# An antibody Fv against a DUF721 domain-containing protein

The target is a DUF721 domain-containing protein from Gracilibacteria bacterium.

Target sequence: MKKLSIQDFNTNFRSNRDIETALAWNALKKYLEENNQSRVFASVKSIKVGEKNITISTKKSIINQELTMMKEGLIRSFEAAIKPLRDFKCEKIYFN

Starting Fv, numbered sequentially along each chain: VH: DVQLQESGPSLVKPSQTLSLTCSVTGDSIEYFMWSWIRKFPGNRLEYMGYVLSGGKINYNPSLKSRISITRDTSKNQYYLDLNSVTTEDTATYYCANNIWGYWGQGTLVTVSA VL: DIVLTQSPATLSVTPGNSVSLSCRASQSINGMVHWYQQKSHESPRLLIKFAGELTSGIPSRFSGSGSGTDFTLSINSVETEDFGMYFCQQFQGKPFTFGGGTKLEIK

Predicted starting complex, target first:
Amino acid sequence: MKKLSIQDFNTNFRSNRDIETALAWNALKKYLEENNQSRVFASVKSIKVGEKNITISTKKSIINQELTMMKEGLIRSFEAAIKPLRDFKCEKIYFN
Amino acid sequence: DVQLQESGPSLVKPSQTLSLTCSVTGDSIEYFMWSWIRKFPGNRLEYMGYVLSGGKINYNPSLKSRISITRDTSKNQYYLDLNSVTTEDTATYYCANNIWGYWGQGTLVTVSA
Amino acid sequence: DIVLTQSPATLSVTPGNSVSLSCRASQSINGMVHWYQQKSHESPRLLIKFAGELTSGIPSRFSGSGSGTDFTLSINSVETEDFGMYFCQQFQGKPFTFGGGTKLEIK
């Protein structure tokens, strides 16, 4: 049985990215609160969800370093949050 | 806890602009997705649009020429403007968030001459 | 637009019995569907996320199932507080759309 290709779902793909972004924000907030890092969350300016990656922008190198120290937990949180939408394997998080 | 509350006029005349405010407490509107949804008489629900983190906007195409969703992060509020209303825009208007687990109480807006 | 057809339009049930509510999509929406309960003069209450995930704080007598185009909300042993309107909502494709609702009422 053939799964539909990404070309076959092109218009729905863009709709899912806005939902994925909203889910990623929720996952980030929840993870940081559970780790007593709500101050770090307040410094986040944007999240972008890519095909196999996530970009988090804070524009603050110290905060980016703190987020990098939590990268493996963040990856698992983002993967779990997006899993209902697609098989999202987060291969990399970019910190800007 | 996140709370949303709609406010604005309950009566609007045809051809005017319907303007509503959603006041948010418990989370910053800079994050997540913040939506407007309305329920017509007869229990029909319509998703009107949203503002996403970073200010990205999406509108239901059926409303695209008439709808505007904006926000003021300093007041933690987001807004709905619906231009050129008719009696068919009579509905209860809701703001909603967090992949629609949080809803305001709703505000009935009647469009009548 | 993706059309969601809910059936039946009205469902009468004696408390204690179980029911199933149907939501059928005009095209595949995968599991991108939520279920809501709305009682008179209240805001919608999110019951089931992503077709099958029970929302925190919702009684376990509620469950969701289905995939592709056919989705079901099940209520095991209906209680008097369960009467009201039930809506499905899809978010696979824009614009996001709702079903026409099923009214659950006492028999």

All structures and binding outcomes here come from computation, and none from experiment.

## Around target Asp18, Trp25 and Pro84

Step 1 changes VH tyrosine 50 to isoleucine and VL phenylalanine 96 to threonine. The design is far less likely to bind, by the model. Originally, VH Tyr50 hydrogen-bonds to and lies against the target's Asp18, while VL Phe96 covers its Ile19. (Residues without VH or VL belong to the target.) The mutant cannot be placed reliably, but isoleucine lacks the hydroxyl and threonine offers little nonpolar surface, so either could contribute. The starting design stays.

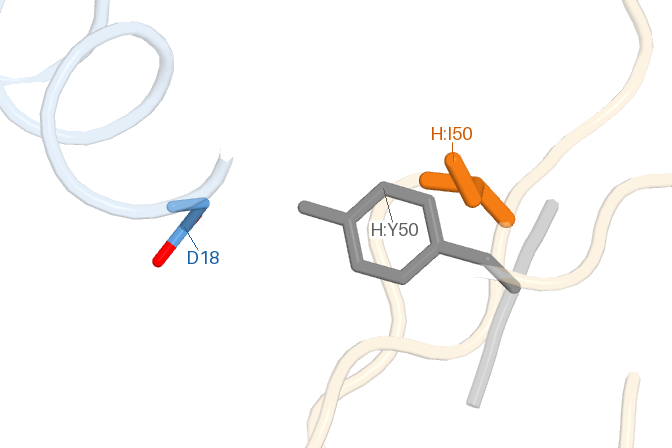
VH tyrosine 50 to isoleucine beside Asp18, with the old side chain gray, the new one orange and target residues blue. The close-ups each come from a single predicted structure, whose polar contacts are dashed; only those that persist from model to model count as bonds in the text.

Step 2 changes VH tyrosine 31 to histidine, VH leucine 52 to phenylalanine, VH serine 53 to histidine and VL glutamine 92 to tyrosine. This combination is predicted to bind more tightly and becomes the best design so far. VH His31 still touches Trp25 and Phe41 and adds a hydrogen bond to the Val44 backbone. VH His53 keeps serine's hydrogen bond to Trp25 and reaches Ser46. Histidine plausibly suits both places because its ring is flat yet polar.

VH Phe52 extends leucine's coverage of Asp18 and Thr21 to Ala22, and VL Tyr92 hydrogen-bonds through its backbone to Ser15, which glutamine only grazed. Nearby, VH Asn98 engages Ala22, while VH Met33 loses Asp18 and Ile19. No single mutation can claim the gain.

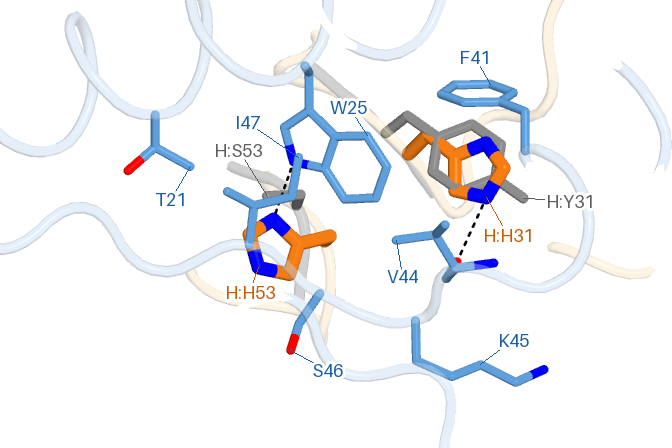
VH tyrosine 31 and serine 53, each to histidine, with Trp25, Phe41, Val44 and Ser46.

Step 3 changes VH glycine 101 to glutamate and VL glutamate 53 to glutamine. The pair is predicted to be beneficial and is carried forward. Neither residue at VH 101 steadily touches the target, and VL Gln53 only brushes Pro84, so their own contacts do not explain the result. The effect may be indirect: VH His31 now reaches Ala42, and VH Met33 rests on Asp18 and Ala22.

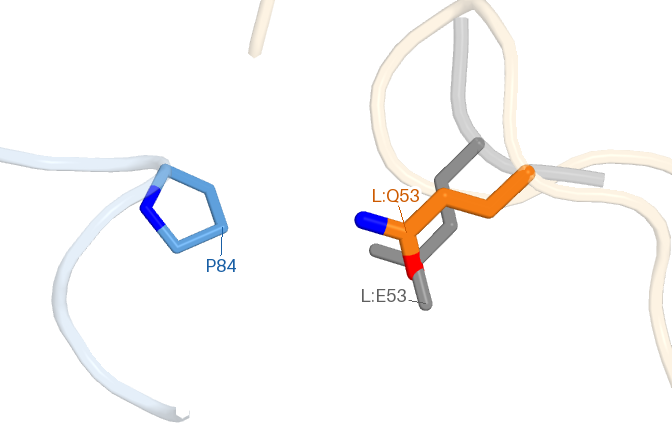
VL glutamate 53 to glutamine, with Pro84.

## The flanks of the site

Step 4 changes VH aspartate 27 to glycine and VH histidine 53 to leucine. The result is predicted to bind much more weakly than the best design so far and is discarded. Glycine cannot keep the salt bridge to Lys29. VH His53, which by now also hydrogen-bonds to the Ile47 backbone, gives way to a leucine with no lasting contact. The edge of this target strand seems to need a polar partner, though the missing charge may matter too.

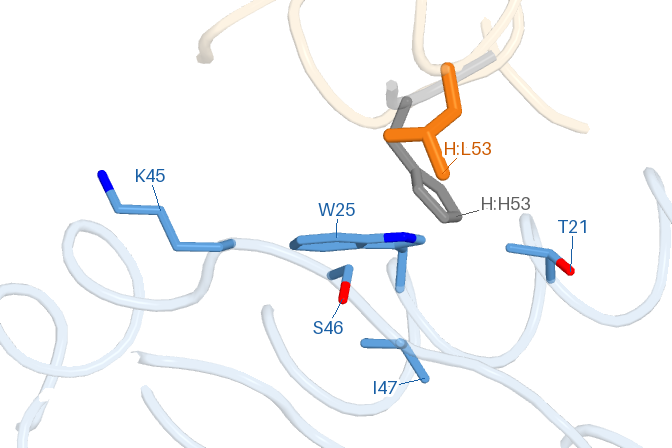
VH histidine 53 to leucine, with Trp25, Ser46 and Ile47.

Step 5 changes VL methionine 32 to glycine and VL leucine 54 to arginine. The pair is predicted to be strongly deleterious and is dropped. Methionine's flexible, nonpolar chain lies against Leu85, which glycine hardly reaches. VL 54 makes no steady contact either way. Lost hydrophobic packing is a likely cause, although VH His31 also slips off Phe41 and Ala42.

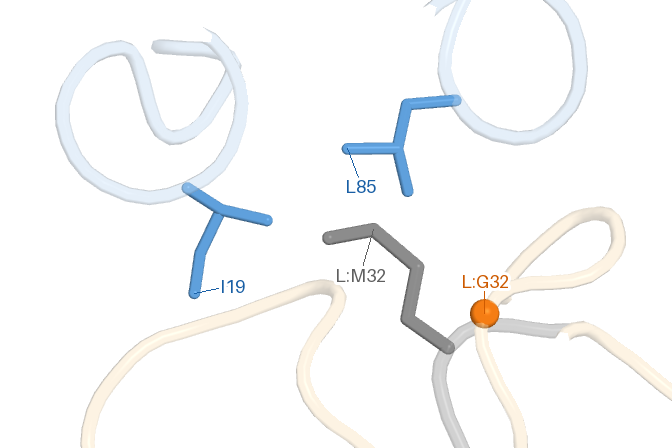
VL methionine 32 to glycine, with Ile19 and Leu85.

Step 6 changes VH histidine 31 to phenylalanine, VH phenylalanine 52 to histidine, VH tryptophan 100 to phenylalanine and VL methionine 32 to tryptophan. By the model, this set is much less likely to bind, and it is not kept. VH Phe31 cannot hydrogen-bond to Val44 through its ring and retains only Trp25. VH His52 gains a bond to the Asp18 backbone but leaves Ala22 and Trp25, and the smaller VH Phe100 loses Ile19. VL Trp32 keeps Leu85 and adds Asn16. Aromatic rings appear not to be interchangeable here.

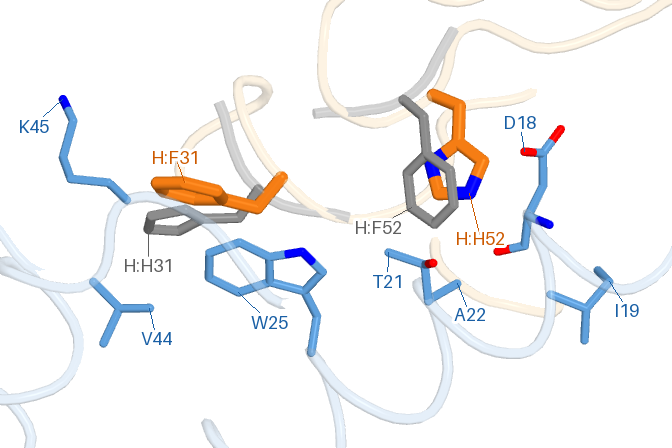
VH phenylalanine 52 to histidine and histidine 31 to phenylalanine, with Asp18, Ala22, Trp25 and Val44.

## The nonpolar surface from Ile19 to Phe41

Step 7 changes VH phenylalanine 32 to leucine and VL phenylalanine 96 to glycine. The design is predicted to bind far more weakly and is set aside. The VH Phe32 ring spans Trp25, Lys29 and Phe41, whereas leucine reaches only Trp25. VL Gly96 has no side chain to offer Ile19. Both mutations probably leave nonpolar surface less well covered.

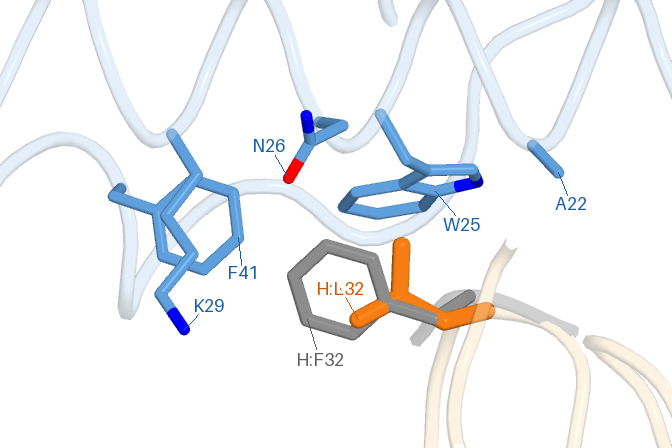
VH phenylalanine 32 to leucine, with Trp25, Lys29 and Phe41.

Step 8 changes VH histidine 53 to tyrosine, VL asparagine 30 to threonine, and VL phenylalanines 50 and 96 to leucine. Together they are predicted to be highly deleterious, so the best design so far stands. VH Tyr53 preserves much of histidine's role, including the Ile47 bond, but not the hydrogen bond to Trp25. VL Thr30 gives up only glancing contacts. VL Leu50 keeps Pro84 while losing Leu23 and Leu85, and VL Leu96 misses Ile19. Hydrophobicity without a ring's reach seems insufficient.

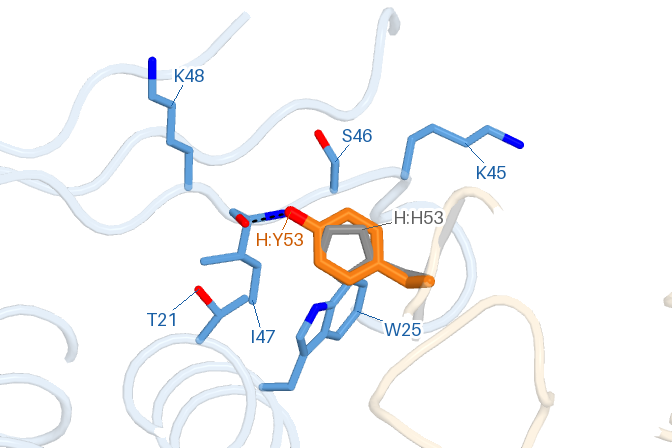
VH histidine 53 to tyrosine, with Thr21, Trp25, Ser46 and Ile47.

Step 9 changes VH phenylalanine 32 to leucine, VH asparagine 58 to aspartate, VH isoleucine 99 to valine and VL tyrosine 92 to tryptophan. Binding is much less likely, by the model, and the set is dropped. VH Leu32 again holds only Trp25. VH Val99, shorter by a carbon, keeps Leu23 but loses Ile19 and Ala22. VH 58 stays clear of the target, and the closer fit of VL Trp92 against Asn16 apparently cannot compensate.

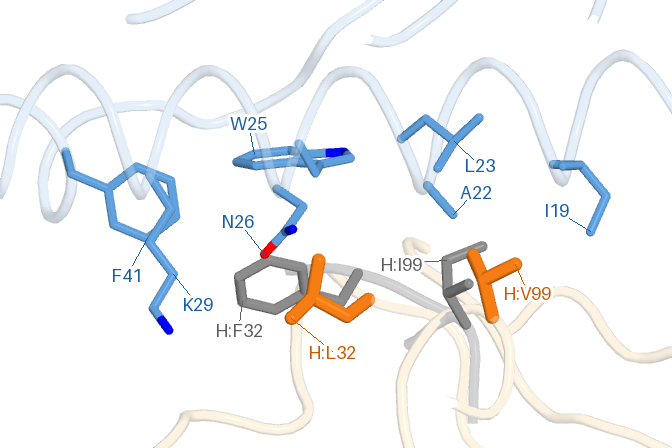
VH phenylalanine 32 to leucine and isoleucine 99 to valine, with Ile19, Ala22, Leu23, Trp25 and Phe41.

Step 10 changes VH phenylalanine 32 to valine and VL phenylalanine 96 to glutamine. This pair is predicted to bind much more weakly and is not retained. VH Val32 touches Ala22 and Trp25 but falls short of Lys29 and Phe41, while polar VL Gln96 only skims Ile19. VH His31 also loses Phe41, Ala42 and its Val44 bond, suggesting that these neighboring loop residues fit as a unit.

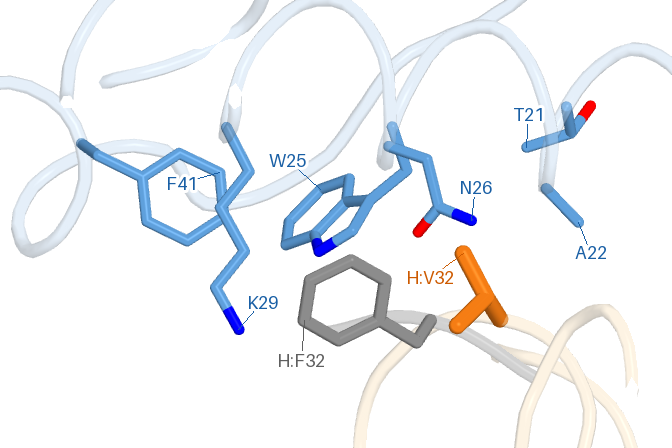
VH phenylalanine 32 to valine, with Ala22, Trp25, Lys29 and Phe41.

## Polar contacts along the target helix

Step 11 changes VH phenylalanine 52 back to leucine and VH asparagine 98 to aspartate. The mutations are predicted to be deleterious, though less severely, and are left behind. Leucine keeps Asp18 and Thr21 but loses Ala22 and Trp25. VH Asp98 still hydrogen-bonds to Asn26, but no longer to the Ala22 backbone, probably because it lacks asparagine's donor group.

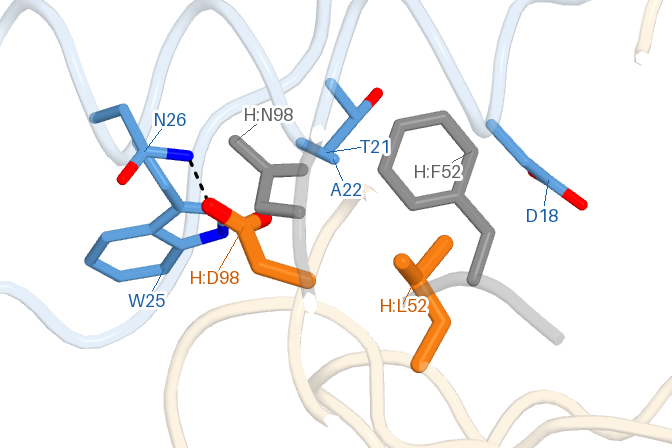
VH phenylalanine 52 to leucine and asparagine 98 to aspartate, with Ala22, Trp25 and Asn26.

Step 12 changes VH aspartate 27 to tryptophan, VH methionine 33 to valine, VL asparagine 30 to methionine and VL lysine 94 to serine. The model makes this design far less likely to bind, and it is discarded. No dependable complex emerges, so new contacts cannot be read. The mutations remove the charges that paired VH Asp27 with Lys29 and VL Lys94 with Asp18, and shorten the side chain lying on Asp18 and Ala22. Any of these could matter.

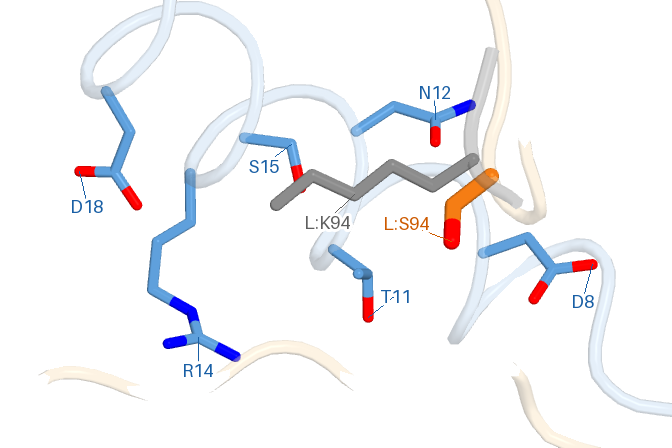
VL lysine 94 to serine, with Ser15 and Asp18.

Step 13 changes VH tyrosine 50 and VH asparagine 98 to lysine, and VL lysine 94 and VL phenylalanine 96 to histidine. The set is predicted to be strongly deleterious and goes no further. Again the binding geometry is uncertain. The replaced residues served Asp18, Ala22, Asn26 and Ile19, and simply offering Asp18 a lysine from another position does not appear to make up for them.

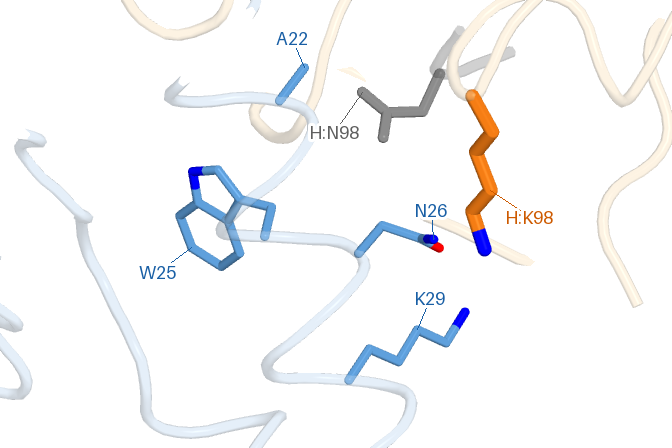
VH asparagine 98 to lysine, with Ala22, Asn26 and Lys29.

## The VH loops facing Trp25

Step 14 changes VH phenylalanine 32 to lysine and VH methionine 33 to leucine. The mutant is predicted to bind far more weakly and is dropped. VH Lys32 keeps Trp25 and hydrogen-bonds to Asn26, but loses Phe41 and brings a positive charge near Lys29, where repulsion is likely. VH Leu33 trades Asp18 and Ala22 for Ile19.

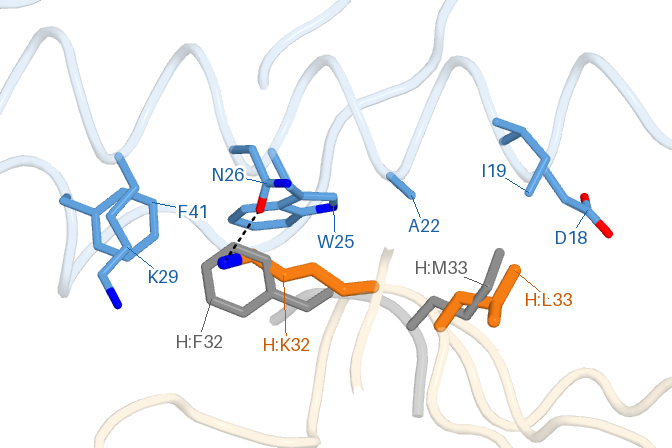
VH phenylalanine 32 to lysine and methionine 33 to leucine, with Ile19, Trp25, Asn26 and Lys29.

Step 15 changes VH phenylalanine 32 to glutamine, VH histidine 53 to asparagine, VH asparagine 98 to glutamine and VL lysine 94 to tryptophan. By the model, binding becomes much less likely, and none is kept. VH Gln32 retains only Trp25. VH Asn53 and VH Gln98 remain polar yet lose their predecessors' hydrogen bonds, suggesting that length and shape matter too. VL Trp94 finds Thr11 and, through its backbone, Asn12, but forfeits the Asp18 salt bridge.

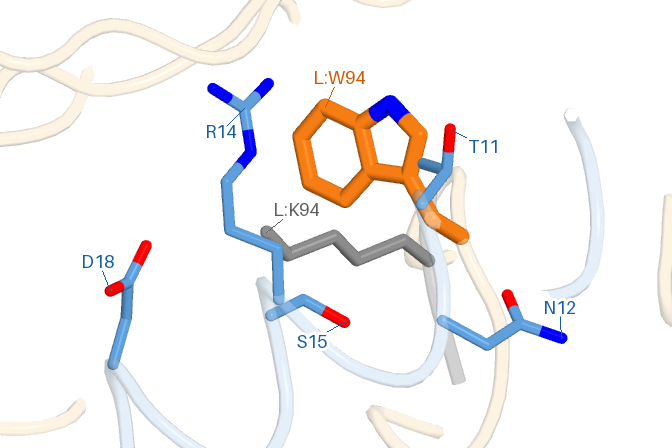
VL lysine 94 to tryptophan, with Thr11, Asn12 and Asp18.

Step 16 changes VH phenylalanine 32 to tyrosine, VH methionine 33 to valine, VH isoleucine 99 to leucine and VL phenylalanine 50 to tryptophan. These conservative mutations are predicted to be highly deleterious and are not adopted. Even VH Tyr32 holds only Trp25. VH Val33 keeps Ala22 but loses Asp18, and VH Leu99, branched differently from isoleucine, merely grazes Leu23 and Asn26. VL Trp50 preserves phenylalanine's contacts, so the VH mutations are the likelier cause.

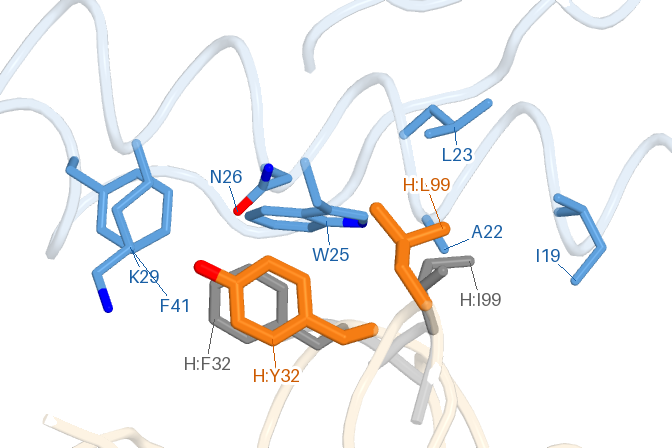
VH phenylalanine 32 to tyrosine and isoleucine 99 to leucine, with Ile19, Leu23, Trp25 and Phe41.

## The complete interface

The best design overall comes from step 3. It carries VH His31, Phe52, His53 and Glu101 with VL Gln53 and Tyr92, has a confidently modelled interface, and is predicted to bind far more tightly than the start.

Final Fv: VH: DVQLQESGPSLVKPSQTLSLTCSVTGDSIEHFMWSWIRKFPGNRLEYMGYVFHGGKINYNPSLKSRISITRDTSKNQYYLDLNSVTTEDTATYYCANNIWEYWGQGTLVTVSA VL: DIVLTQSPATLSVTPGNSVSLSCRASQSINGMVHWYQQKSHESPRLLIKFAGQLTSGIPSRFSGSGSGTDFTLSINSVETEDFGMYFCQQFYGKPFTFGGGTKLEIK

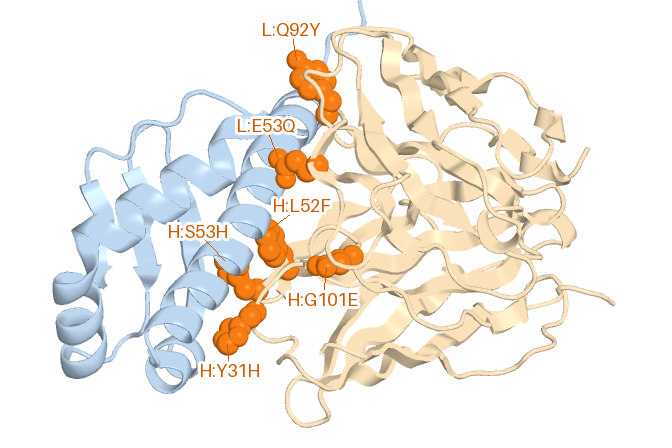
The final complex, with the target pale blue, the binder pale orange and side chains that differ from the start as orange spheres.

Because mutations came in groups, preferences at single positions remain inferences. The predictions favor close nonpolar coverage of the target helix: phenylalanine at VH 32 across Trp25, Lys29 and Phe41, phenylalanine at VH 52, methionine at VH 33 and isoleucine at VH 99. Ile19 is covered by the rings of VH Trp100, VL Phe91 and VL Phe96, and the Leu85 patch by VL Phe50 and VL Met32.

They also favor precisely placed polar groups: histidines at VH 31 and 53 for the Val44 and Ile47 backbones, VH Asn98 for Ala22 and Asn26, VH Tyr50 and VL Lys94 for Asp18, and VH Asp27 for Lys29. They disfavor shrinking the packing residues, removing the salt bridges, placing positive charge beside Lys29, and assuming that a similar side chain will fit, above all at VH 32.